A binder for this site has to cover exposed aromatic and aliphatic side chains on strands and loops, while also accommodating the backbone amides and hydroxyl groups among them. Burying greasy surface is generally favorable, but burying a polar group without a partner is costly. The target is the lasso peptide biosynthesis B2 protein from Nocardia, possibly a single domain of it, and the binder is a helical miniprotein of 65 residues.

Target sequence: MKFYAWSNGHVIEFDSDANRYSLVDPESSVQLVRGRPEISTMALRQVLRSPKELLPPIQNLADFLNASCIAARMRKSSIAEQLKVIEKRARRFNPTDIESTGPALTELAAVYQHLRSLRVRQPLCLEDSVAGYQFFRRHTSAVQLVIGVRYPPFRAHAWLEADGVLLNDRKETVETMSEIYRWPR

Starting binder: MSVEEYMKELLRKFKDGEISYQEALEEMKKFLKEKGLDEDEAKIQFRQFENALMQLQMKRDQNYQ

The two are predicted to dock like this:
């Protein structure tokens, strides 16, 4: 599926089935950039604190390790294929449980970021966002994976949002980007 | 020198760090103008170069995956 964004007078095309970015002619693509999400990165809140307890619950650690392993194994597949695997096979938020919202969600984000900081090898932003998407979707239905772009020079960046909260990234990083992809819508 | 050969040379220079992204774009614009290509052909060649340069820059920077 193809998605479009403006950056500094240029139109960028993203093919989620191929993980491919291209520059396209603005005159032929103006209508294709309509219907972009209205959510502004300026309204997003970041999580800048340590978790309340430095030893995470064992279930959170297990979920983190499993999600990280699966994301690493899939990193050569397209984002559409990776998300399809997660939607079919990974556990999601169970409606009979209490959904993580507000302070509980920000605490979970602090836990995730802390566990990530303990890794010997730090994942790049797309791998991290796929791992986090799998991790967070077990606790909330609101988690979304977002890809932003900037040109020139070309940059792409991926992050996670839920209910106006940045789960795995900083506001200063994402606010430089134009959104090109969001899953789920 | 052909357009294709010059494209490859600029991409190599960029990959090796001899020129910047913006310098590569400027040199390609200058070369296409000197070649005197028809306007539509020049646009096609430049867009092709921009996309190739963008793919190369994405691999070099390694800040996405």
């Amino acid at each position: 599926m193809k998605f479009y964004a403006w950056s500094n007078g240029h139109v960028i095309e993203f093919d989620s089935d191929a993980n491919r970015y291209s520059l396209v002619d603005p005159e032929s693509s103006v209508q294709l950039v309509r219907g972009r999400p209205e959510i502004s990165t300026m309204a997003l809140r970041q999580v800048l604190r340590s978790p309340k307890e430095l030893l995470p619950p064992i279930q959170n650690l297990a979920d983190f390790l499993n999600a990280s392993c699966i994301a690493a194994r899939m990193r050569k597949s397209s984002i559409a294929e990776q998300l399809k695997v997660i939607e079919k096979r990974a556990r999601r938020f169970n409606p009979t449980d209490i959904e993580s919202t507000g302070p509980a969600l920000t605490e979970l984000a602090a836990v995730y970021q802390h566990l990530r900081s303990l890794r010997v090898r730090q994942p790049l932003c797309l791998e991290d966002s796929v791992a986090g998407y799998q991790f967070f979707r077990r606790h909330t239905s609101a988690v979304q994976l977002v890809i932003g772009v900037r040109y020139p020079p070309f940059r792409a960046h991926a992050w996670l949002e839920a209910d106006g909260v940045l789960l795995n990234d900083r506001k200063e990083t994402v606010e430089t980007m134009s959104e090109i992809y969001r899953w789920p819508r | 020198m052909s357009v294709e050969e010059y494209m490859k040379e600029l991409l190599r220079k960029f990959k090796d760090g001899e020129i910047s992204y913006q310098e590569a774009l400027e040199e390609m614009k200058k070369f296409l103008k000197e070649k005197g290509l028809d306007e539509d052909e020049a646009k096609i060649q430049f867009r092709q170069f921009e996309n190739a340069l963008m793919q190369l820059q994405m691999k070099r920077d390694q800040n996405y995956q």

Every structure and outcome here is computed, and none is measured. All mutations are in the binder, and each mutant is built on and compared with the baseline, the best design up to that point.

Would p.Gln57Tyr with p.Tyr64Gln compromise the binder's hold? Gln57, in helix 3, packs on target Phe154 and hydrogen bonds to its backbone. Tyr64, in the tail, lies against target Tyr21, Leu126, Ile147, Ala156 and His157, hydrogen bonding to Tyr21 and the Leu126 backbone.

Prediction: Yes, the hold probably weakens, and the baseline stays. The mutant has no reliable modelled placement, so its contacts are unknown and neither mutation can be blamed alone.

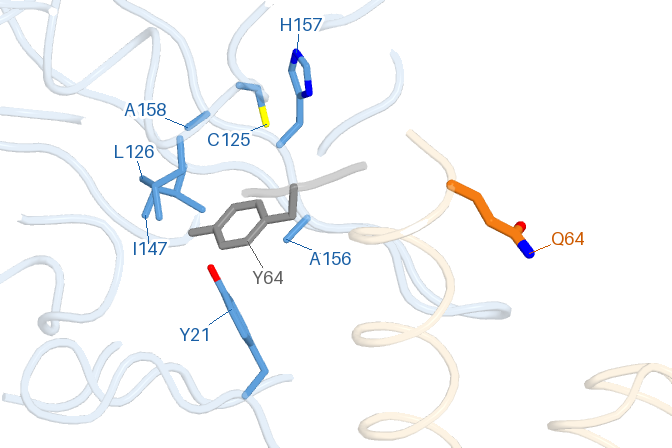
With the old side chain gray, the new orange and the target blue, p.Tyr64Gln is overlaid on the earlier design's pose near target Tyr21, Leu126 and His157. Here and below, any dashes link polar atoms that lie close in one sampled model; the text counts only contacts that most of the models share.

How does a mutant with p.Leu25Phe and p.Glu50Leu bind compared with the baseline? Leu25, in helix 2, grazes target Tyr151. Glu50, in helix 3, hydrogen bonds to that tyrosine and packs on target Leu23.

Prediction: It binds about as the baseline does and is set aside. Phe25 still only grazes Tyr151, Leu50 keeps the Leu23 contact, and binder Arg47 reaches target Val24. The lost hydrogen bond seems dispensable, or is offset by packing.

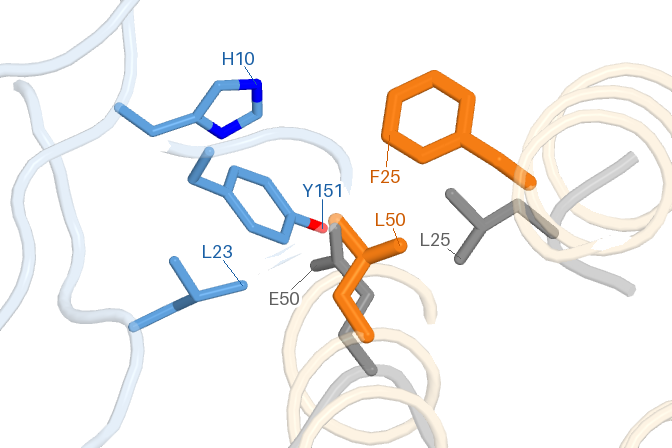
Mutations p.Glu50Leu and p.Leu25Phe are shown with target His10, Leu23 and Tyr151.

If p.Tyr64Gln were built with p.Gln65Met, would it beat the baseline? Tyr64 fills the patch between target Tyr21 and Leu126, and the terminal Gln65 rests on Leu126.

Prediction: Probably not; they would be even, so the baseline stands. Gln64 only skims target Leu124 and Ala156, but Met65 packs on target Leu126 and Ile147, perhaps replacing some of the ring's coverage. Binder Lys43 also gains a salt bridge to target Glu27, and binder Arg47 meets target Asp25.

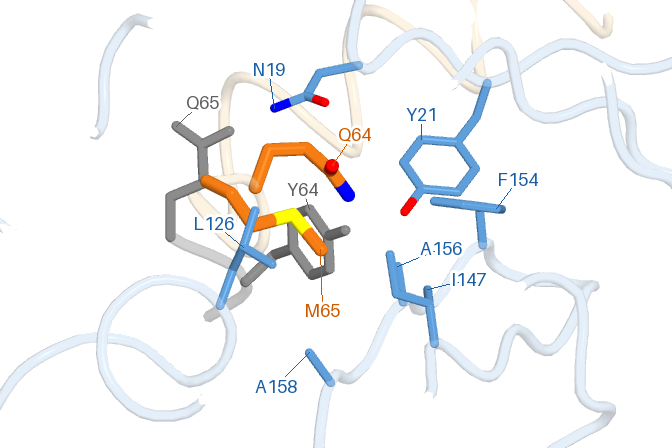
Mutations p.Gln65Met and p.Tyr64Gln appear with target residues including Tyr21, Leu126 and Ile147.

With p.Glu50Gln and p.Met54Ile, does the binder still hold on as well? Glu50 touches target Leu23 and Tyr151, while Met54, one turn along helix 3, covers target Tyr21, Ser22, Leu23 and Phe154.

Prediction: Yes, and even better; this becomes the baseline. Gln50 keeps Leu23 without the hydrogen bond to Tyr151, and Ile54 trades Ser22 for Tyr151. A branched side chain may fit the aromatic cluster better, and removing a charge may ease burial, but the two effects cannot be separated.

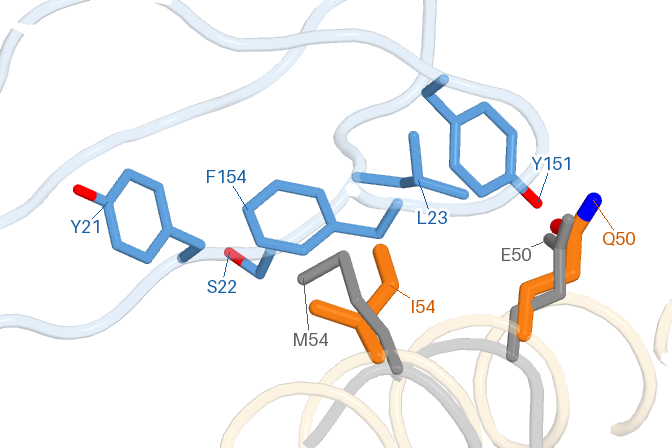
Mutations p.Met54Ile and p.Glu50Gln are shown among target Tyr21, Ser22, Leu23, Tyr151 and Phe154.

Do p.Arg47Lys and p.Gln62Lys together make a stronger binder, a weaker one, or no change? Arg47, in helix 3, packs on target Leu23, and Gln62, in the tail, brushes target Leu124.

Prediction: A weaker binder, which is dropped. Lys47 still packs on Leu23, and Lys62 has no lasting contact. Such small differences do little to explain the decline.

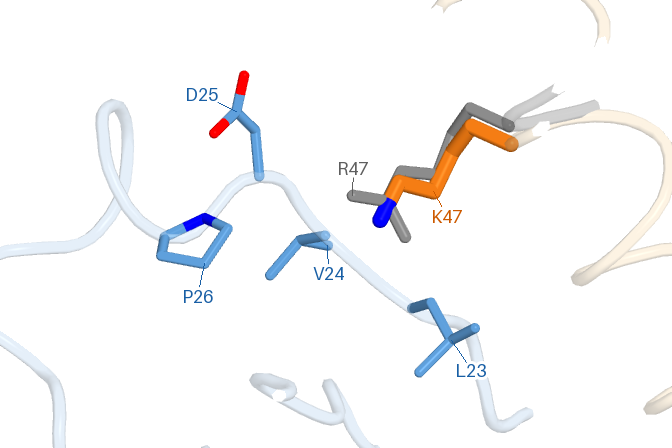
Mutation p.Arg47Lys is drawn beside target Leu23, Val24, Asp25 and Pro26.

Would p.Tyr21Trp loosen the binder's hold? In this baseline, binder Tyr21 in helix 2 packs on target Tyr151 and Pro153 and hydrogen bonds to Tyr151.

Prediction: Unlikely; the hold stays about the same, and so does the baseline. Trp21 gives up the hydrogen bond but extends to target Phe154, and binder Arg47 bonds to the target Val24 backbone. Meanwhile binder Ile54 loses Tyr151 and binder Gln57 stops packing on Phe154, so gains and losses may cancel.

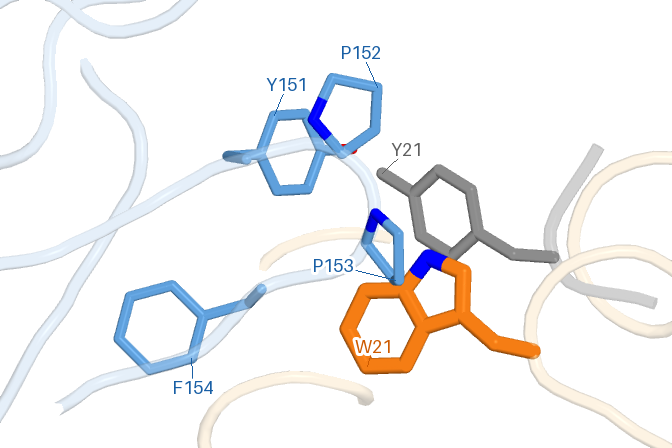
Mutation p.Tyr21Trp is shown with target Tyr151, Pro152, Pro153 and Phe154.

How does p.Tyr21Trp paired with p.Asn51His compare with the baseline? Binder Tyr21 sits on target Tyr151 and Pro153. Asn51, in helix 3, packs on target Ser22 and Leu23 and hydrogen bonds to the Leu23 backbone.

Prediction: It binds far more weakly and is discarded. No dependable pose emerges. Since Trp21 alone is neutral, suspicion falls on His51, alone or in combination; its ring may not fit where a small amide meets the target strand.

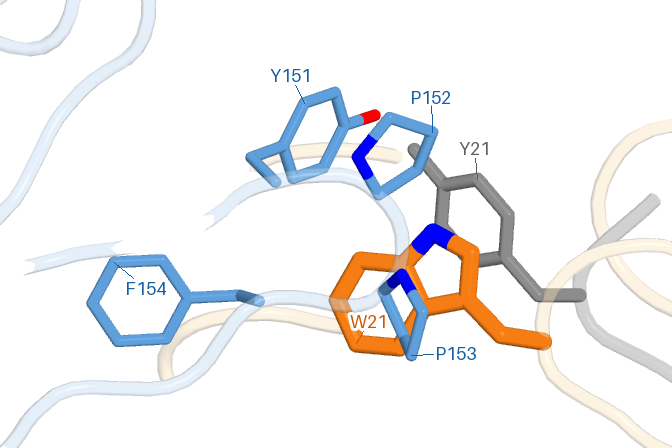
Mutation p.Tyr21Trp is drawn with the target loop from Tyr151 to Phe154.

Would a mutant carrying p.Leu25Glu beat the baseline? Leu25 makes no persistent contact with the target here.

Prediction: Probably not; they would be level, and the baseline remains. Glu25 hydrogen bonds to target Tyr151, but binder Tyr21 loses its own bond there, which suggests an exchange of partners. Binder Ile54 also stops packing on Tyr151, and binder Asn51 on target Leu23.

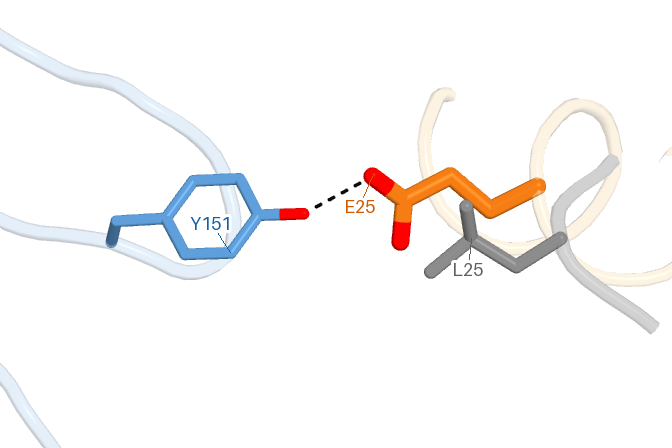
Mutation p.Leu25Glu is shown with target Tyr151.

With p.Gln57Tyr alone, does the binder hold on as well as before? Gln57 packs on target Phe154 and hydrogen bonds to its backbone.

Prediction: No, it holds less well, so Gln57 stays. Tyr57 merely skims target Phe154 and Arg155, while binder Tyr21 loses its hydrogen bond to target Tyr151 and binder Ile54 its packing there. In this setting, the ring apparently seats too poorly to repay the lost backbone bond.

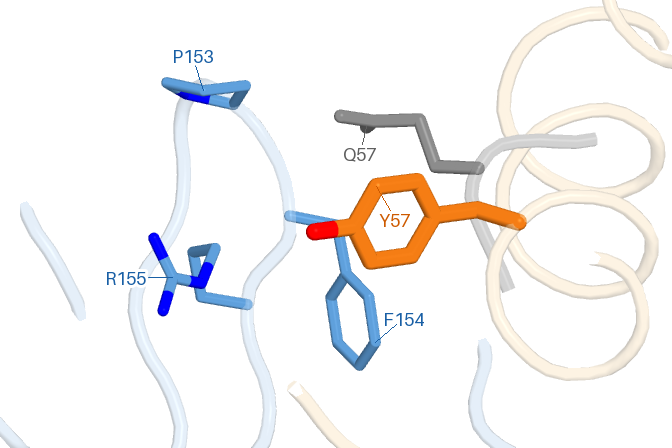
Mutation p.Gln57Tyr appears beside target Pro153, Phe154 and Arg155.

Where does p.Met58Trp with p.Asn63Ala belong: stronger, weaker or unchanged? Met58, in helix 3, packs on target Tyr21 and Phe154. Asn63, in the tail, lightly touches target Leu124 and Cys125.

Prediction: Weaker, and it is not kept. Trp58 bonds to the target Asn19 backbone and packs on target Tyr21 and Ala156, but leaves Phe154; Ala63 has no stable contact. Binder Tyr64 loses its bond to target Tyr21 and its packing on Ala156 and His157. The indole may crowd the tail, although Ala63 could contribute.

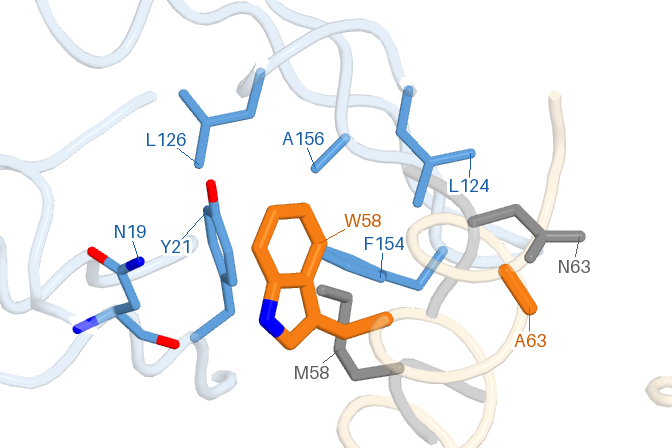
Mutations p.Met58Trp and p.Asn63Ala are shown with target residues including Asn19, Tyr21, Phe154 and Ala156.

Would p.Leu25Glu with p.Arg47Leu compromise the hold? Leu25 has no regular target partner, and Arg47 packs on target Leu23.

Prediction: Unlikely; the hold probably tightens, and both mutations enter the baseline. Glu25 hydrogen bonds to target Tyr151 and Leu47 packs on target Leu23 and Asp25, though binder Gln57 stops packing on target Phe154. Glu25 alone is neutral, which points to Leu47 or the pairing. Leucine plausibly covers Leu23 better than a flexible, charged chain does.

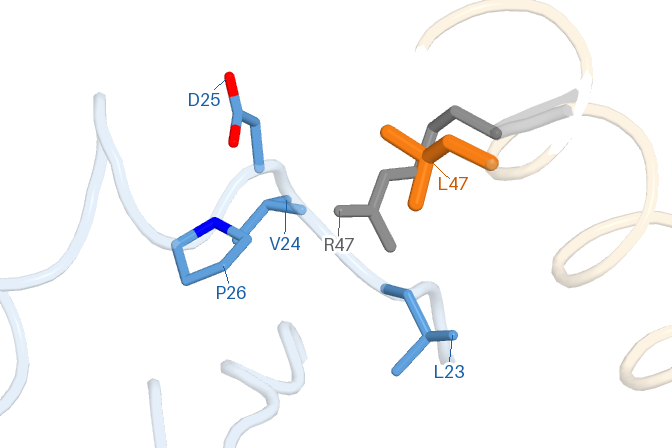
Mutation p.Arg47Leu is drawn with target Leu23, Val24, Asp25 and Pro26.

How does p.Tyr21Trp compare with the baseline now that Glu25 and Leu47 are present? Binder Tyr21 packs on target Tyr151 and Pro153 and hydrogen bonds to Tyr151.

Prediction: It binds more tightly and becomes the baseline. Trp21 covers target Tyr151, Pro153 and Phe154, while binder Ile54 keeps Tyr151 and adds target Ser22. This same mutation is neutral on the earlier baseline. Perhaps Glu25 now satisfies the Tyr151 hydroxyl, so the larger ring adds packing at little cost.

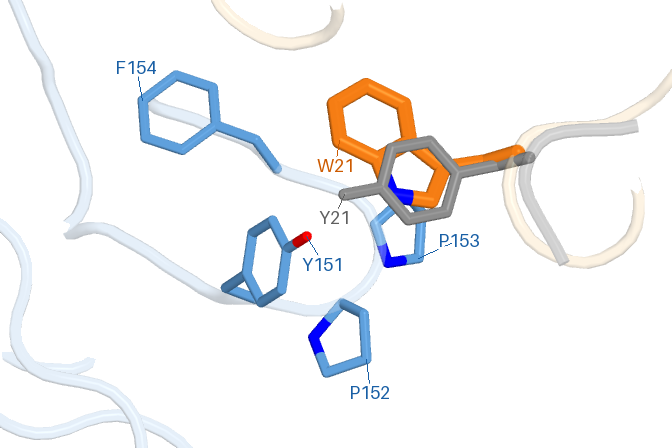
Mutation p.Tyr21Trp is shown against target Tyr151, Pro152, Pro153 and Phe154.

If p.Ile54Met and p.Gln57Phe were built together, would they beat the baseline? Ile54 contacts target Tyr21, Ser22, Leu23, Tyr151 and Phe154, and Gln57 bonds to the Phe154 backbone.

Prediction: Probably not; they fall far short and are dropped. Met54 misses Tyr151, Phe57 packs on target Arg155 without the backbone bond, and binder Asn51 loses target Ser22. Loosening neighboring anchors together may explain the size of the loss, though neither is isolated.

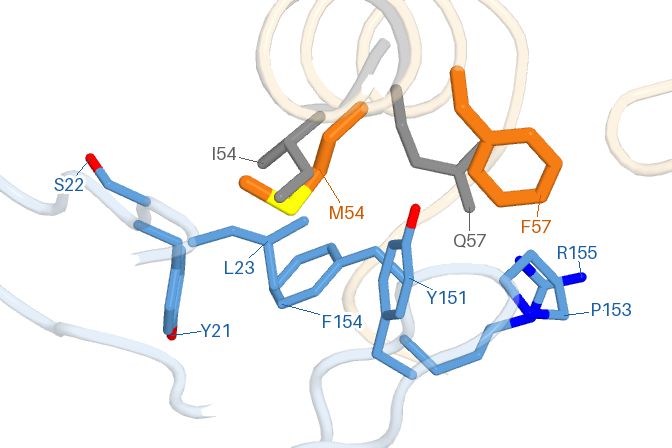
Mutations p.Ile54Met and p.Gln57Phe appear with target residues including Leu23, Tyr151, Phe154 and Arg155.

Does the p.Asn63Gly mutant still hold on as well? Asn63 now packs on target Leu124 and forms a backbone-to-backbone hydrogen bond with target Leu126.

Prediction: Yes, about as well, and Asn63 is retained. Gly63 only grazes target Ala156, but binder Gln65 gains a backbone bond to that residue. The tail seems able to find alternative contacts.

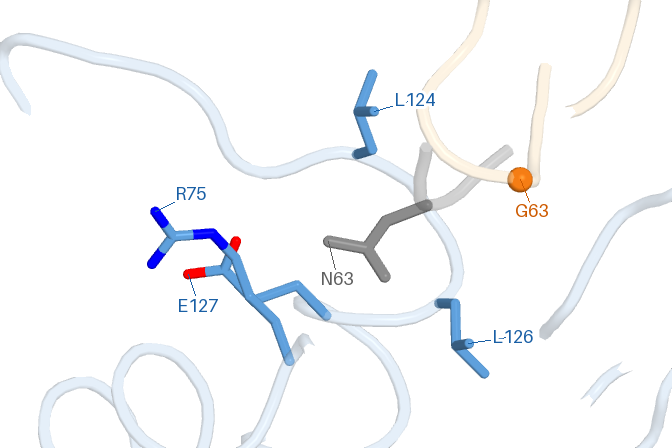
Mutation p.Asn63Gly is shown with target Arg75, Leu124, Leu126 and Glu127.

Is p.Asp40Glu a stronger binder, a weaker one, or no change? Asp40, in helix 3, has no lasting contact with the target.

Prediction: Essentially no change, so the baseline stands. Glu40 makes no lasting contact either, and keeping the same charge away from the interface would be expected to matter little.

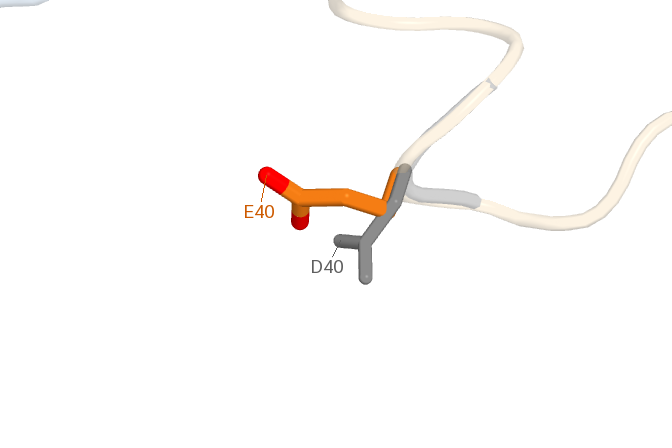
Mutation p.Asp40Glu is shown with no target residue near enough to draw.

Would p.Glu23Gln with p.Gln57Tyr weaken the hold? Binder Glu23, in helix 2, has no steady target partner, and Gln57 bonds to the target Phe154 backbone.

Prediction: Unlikely; the hold stays much the same, and neither mutation is adopted. Gln23 remains out of contact, while Tyr57 now packs on target Phe154 and Arg155. Binder Tyr64 gains target His157, and binder Ile54 loses target Ser22. Better ring packing may roughly balance the lost bond.

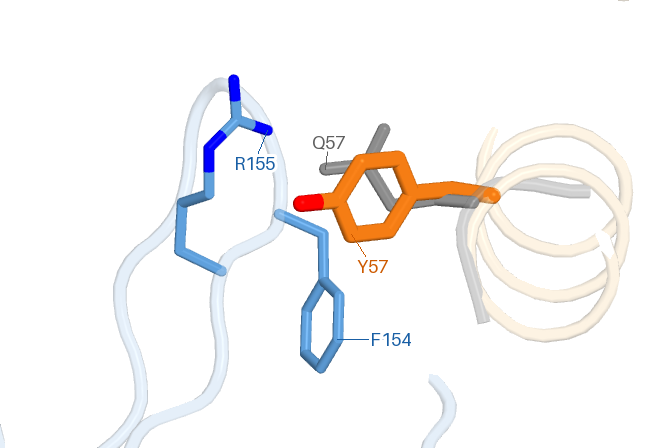
Mutation p.Gln57Tyr is drawn with target Phe154 and Arg155.

How does p.Gln48Lys with p.Gln57Tyr bind compared with the baseline? Gln48, in helix 3, makes no steady target contact, and Gln57 bonds to the target Phe154 backbone.

Prediction: It binds more tightly and becomes the baseline. Tyr57 again packs on target Phe154 and Arg155 and binder Tyr64 gains target His157, but this time binder Ile54 keeps target Ser22. Lys48 has no steady contact, so any effect it has is presumably indirect. The contacts do not fully explain the advantage over the previous mutant.

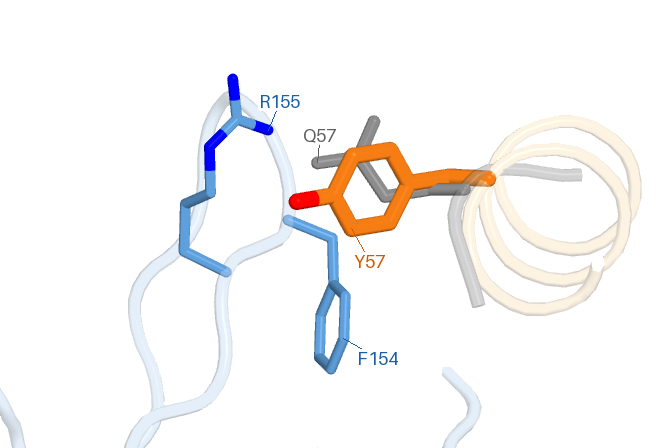
Mutation p.Gln57Tyr is shown beside target Phe154 and Arg155.

This mutant is the best design overall, carrying p.Tyr21Trp, p.Leu25Glu, p.Arg47Leu, p.Gln48Lys, p.Glu50Gln, p.Met54Ile and p.Gln57Tyr. It is predicted to bind far better than the starting design, and its interface is modelled with confidence.

Final binder: MSVEEYMKELLRKFKDGEISWQEAEEEMKKFLKEKGLDEDEAKIQFLKFQNALIQLYMKRDQNYQ

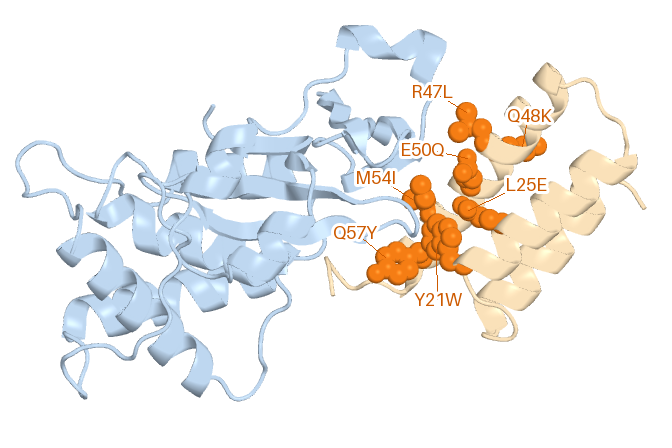
The whole final complex shows the target in pale blue and the binder in pale orange, with side chains that differ from the start as orange spheres.

The predictions favor a hydrophobic center with well-placed polar groups around it. Binder Ile54 spans target Tyr21, Leu23, Tyr151 and Phe154, flanked by Leu47 on target Leu23 and Met58 on target Tyr21 and Phe154. A large aromatic at binder position 21 covers the target's Tyr151 to Phe154 loop, with tryptophan favored once Glu25 and Leu47 are present. Binder Glu25 and Gln50 both hydrogen bond to target Tyr151 in the final model, and the small amide of binder Asn51 meets the target Leu23 backbone.

At the edge, binder position 57 suits either a glutamine bonded to the target Phe154 backbone or, depending on the rest of the design, a tyrosine packed on Phe154 and Arg155. The tail is more adaptable, but appears to need a hydrophobic group near target Leu126, supplied here by binder Tyr64. The predictions disfavor histidine at binder position 51, at least alongside Trp21, as well as the pairs Met54 with Phe57, Trp58 with Ala63, Lys47 with Lys62, and Tyr57 with Gln64. They also caution against dismissing a mutation after one setting, since the same side chain can fare differently once its neighbors change.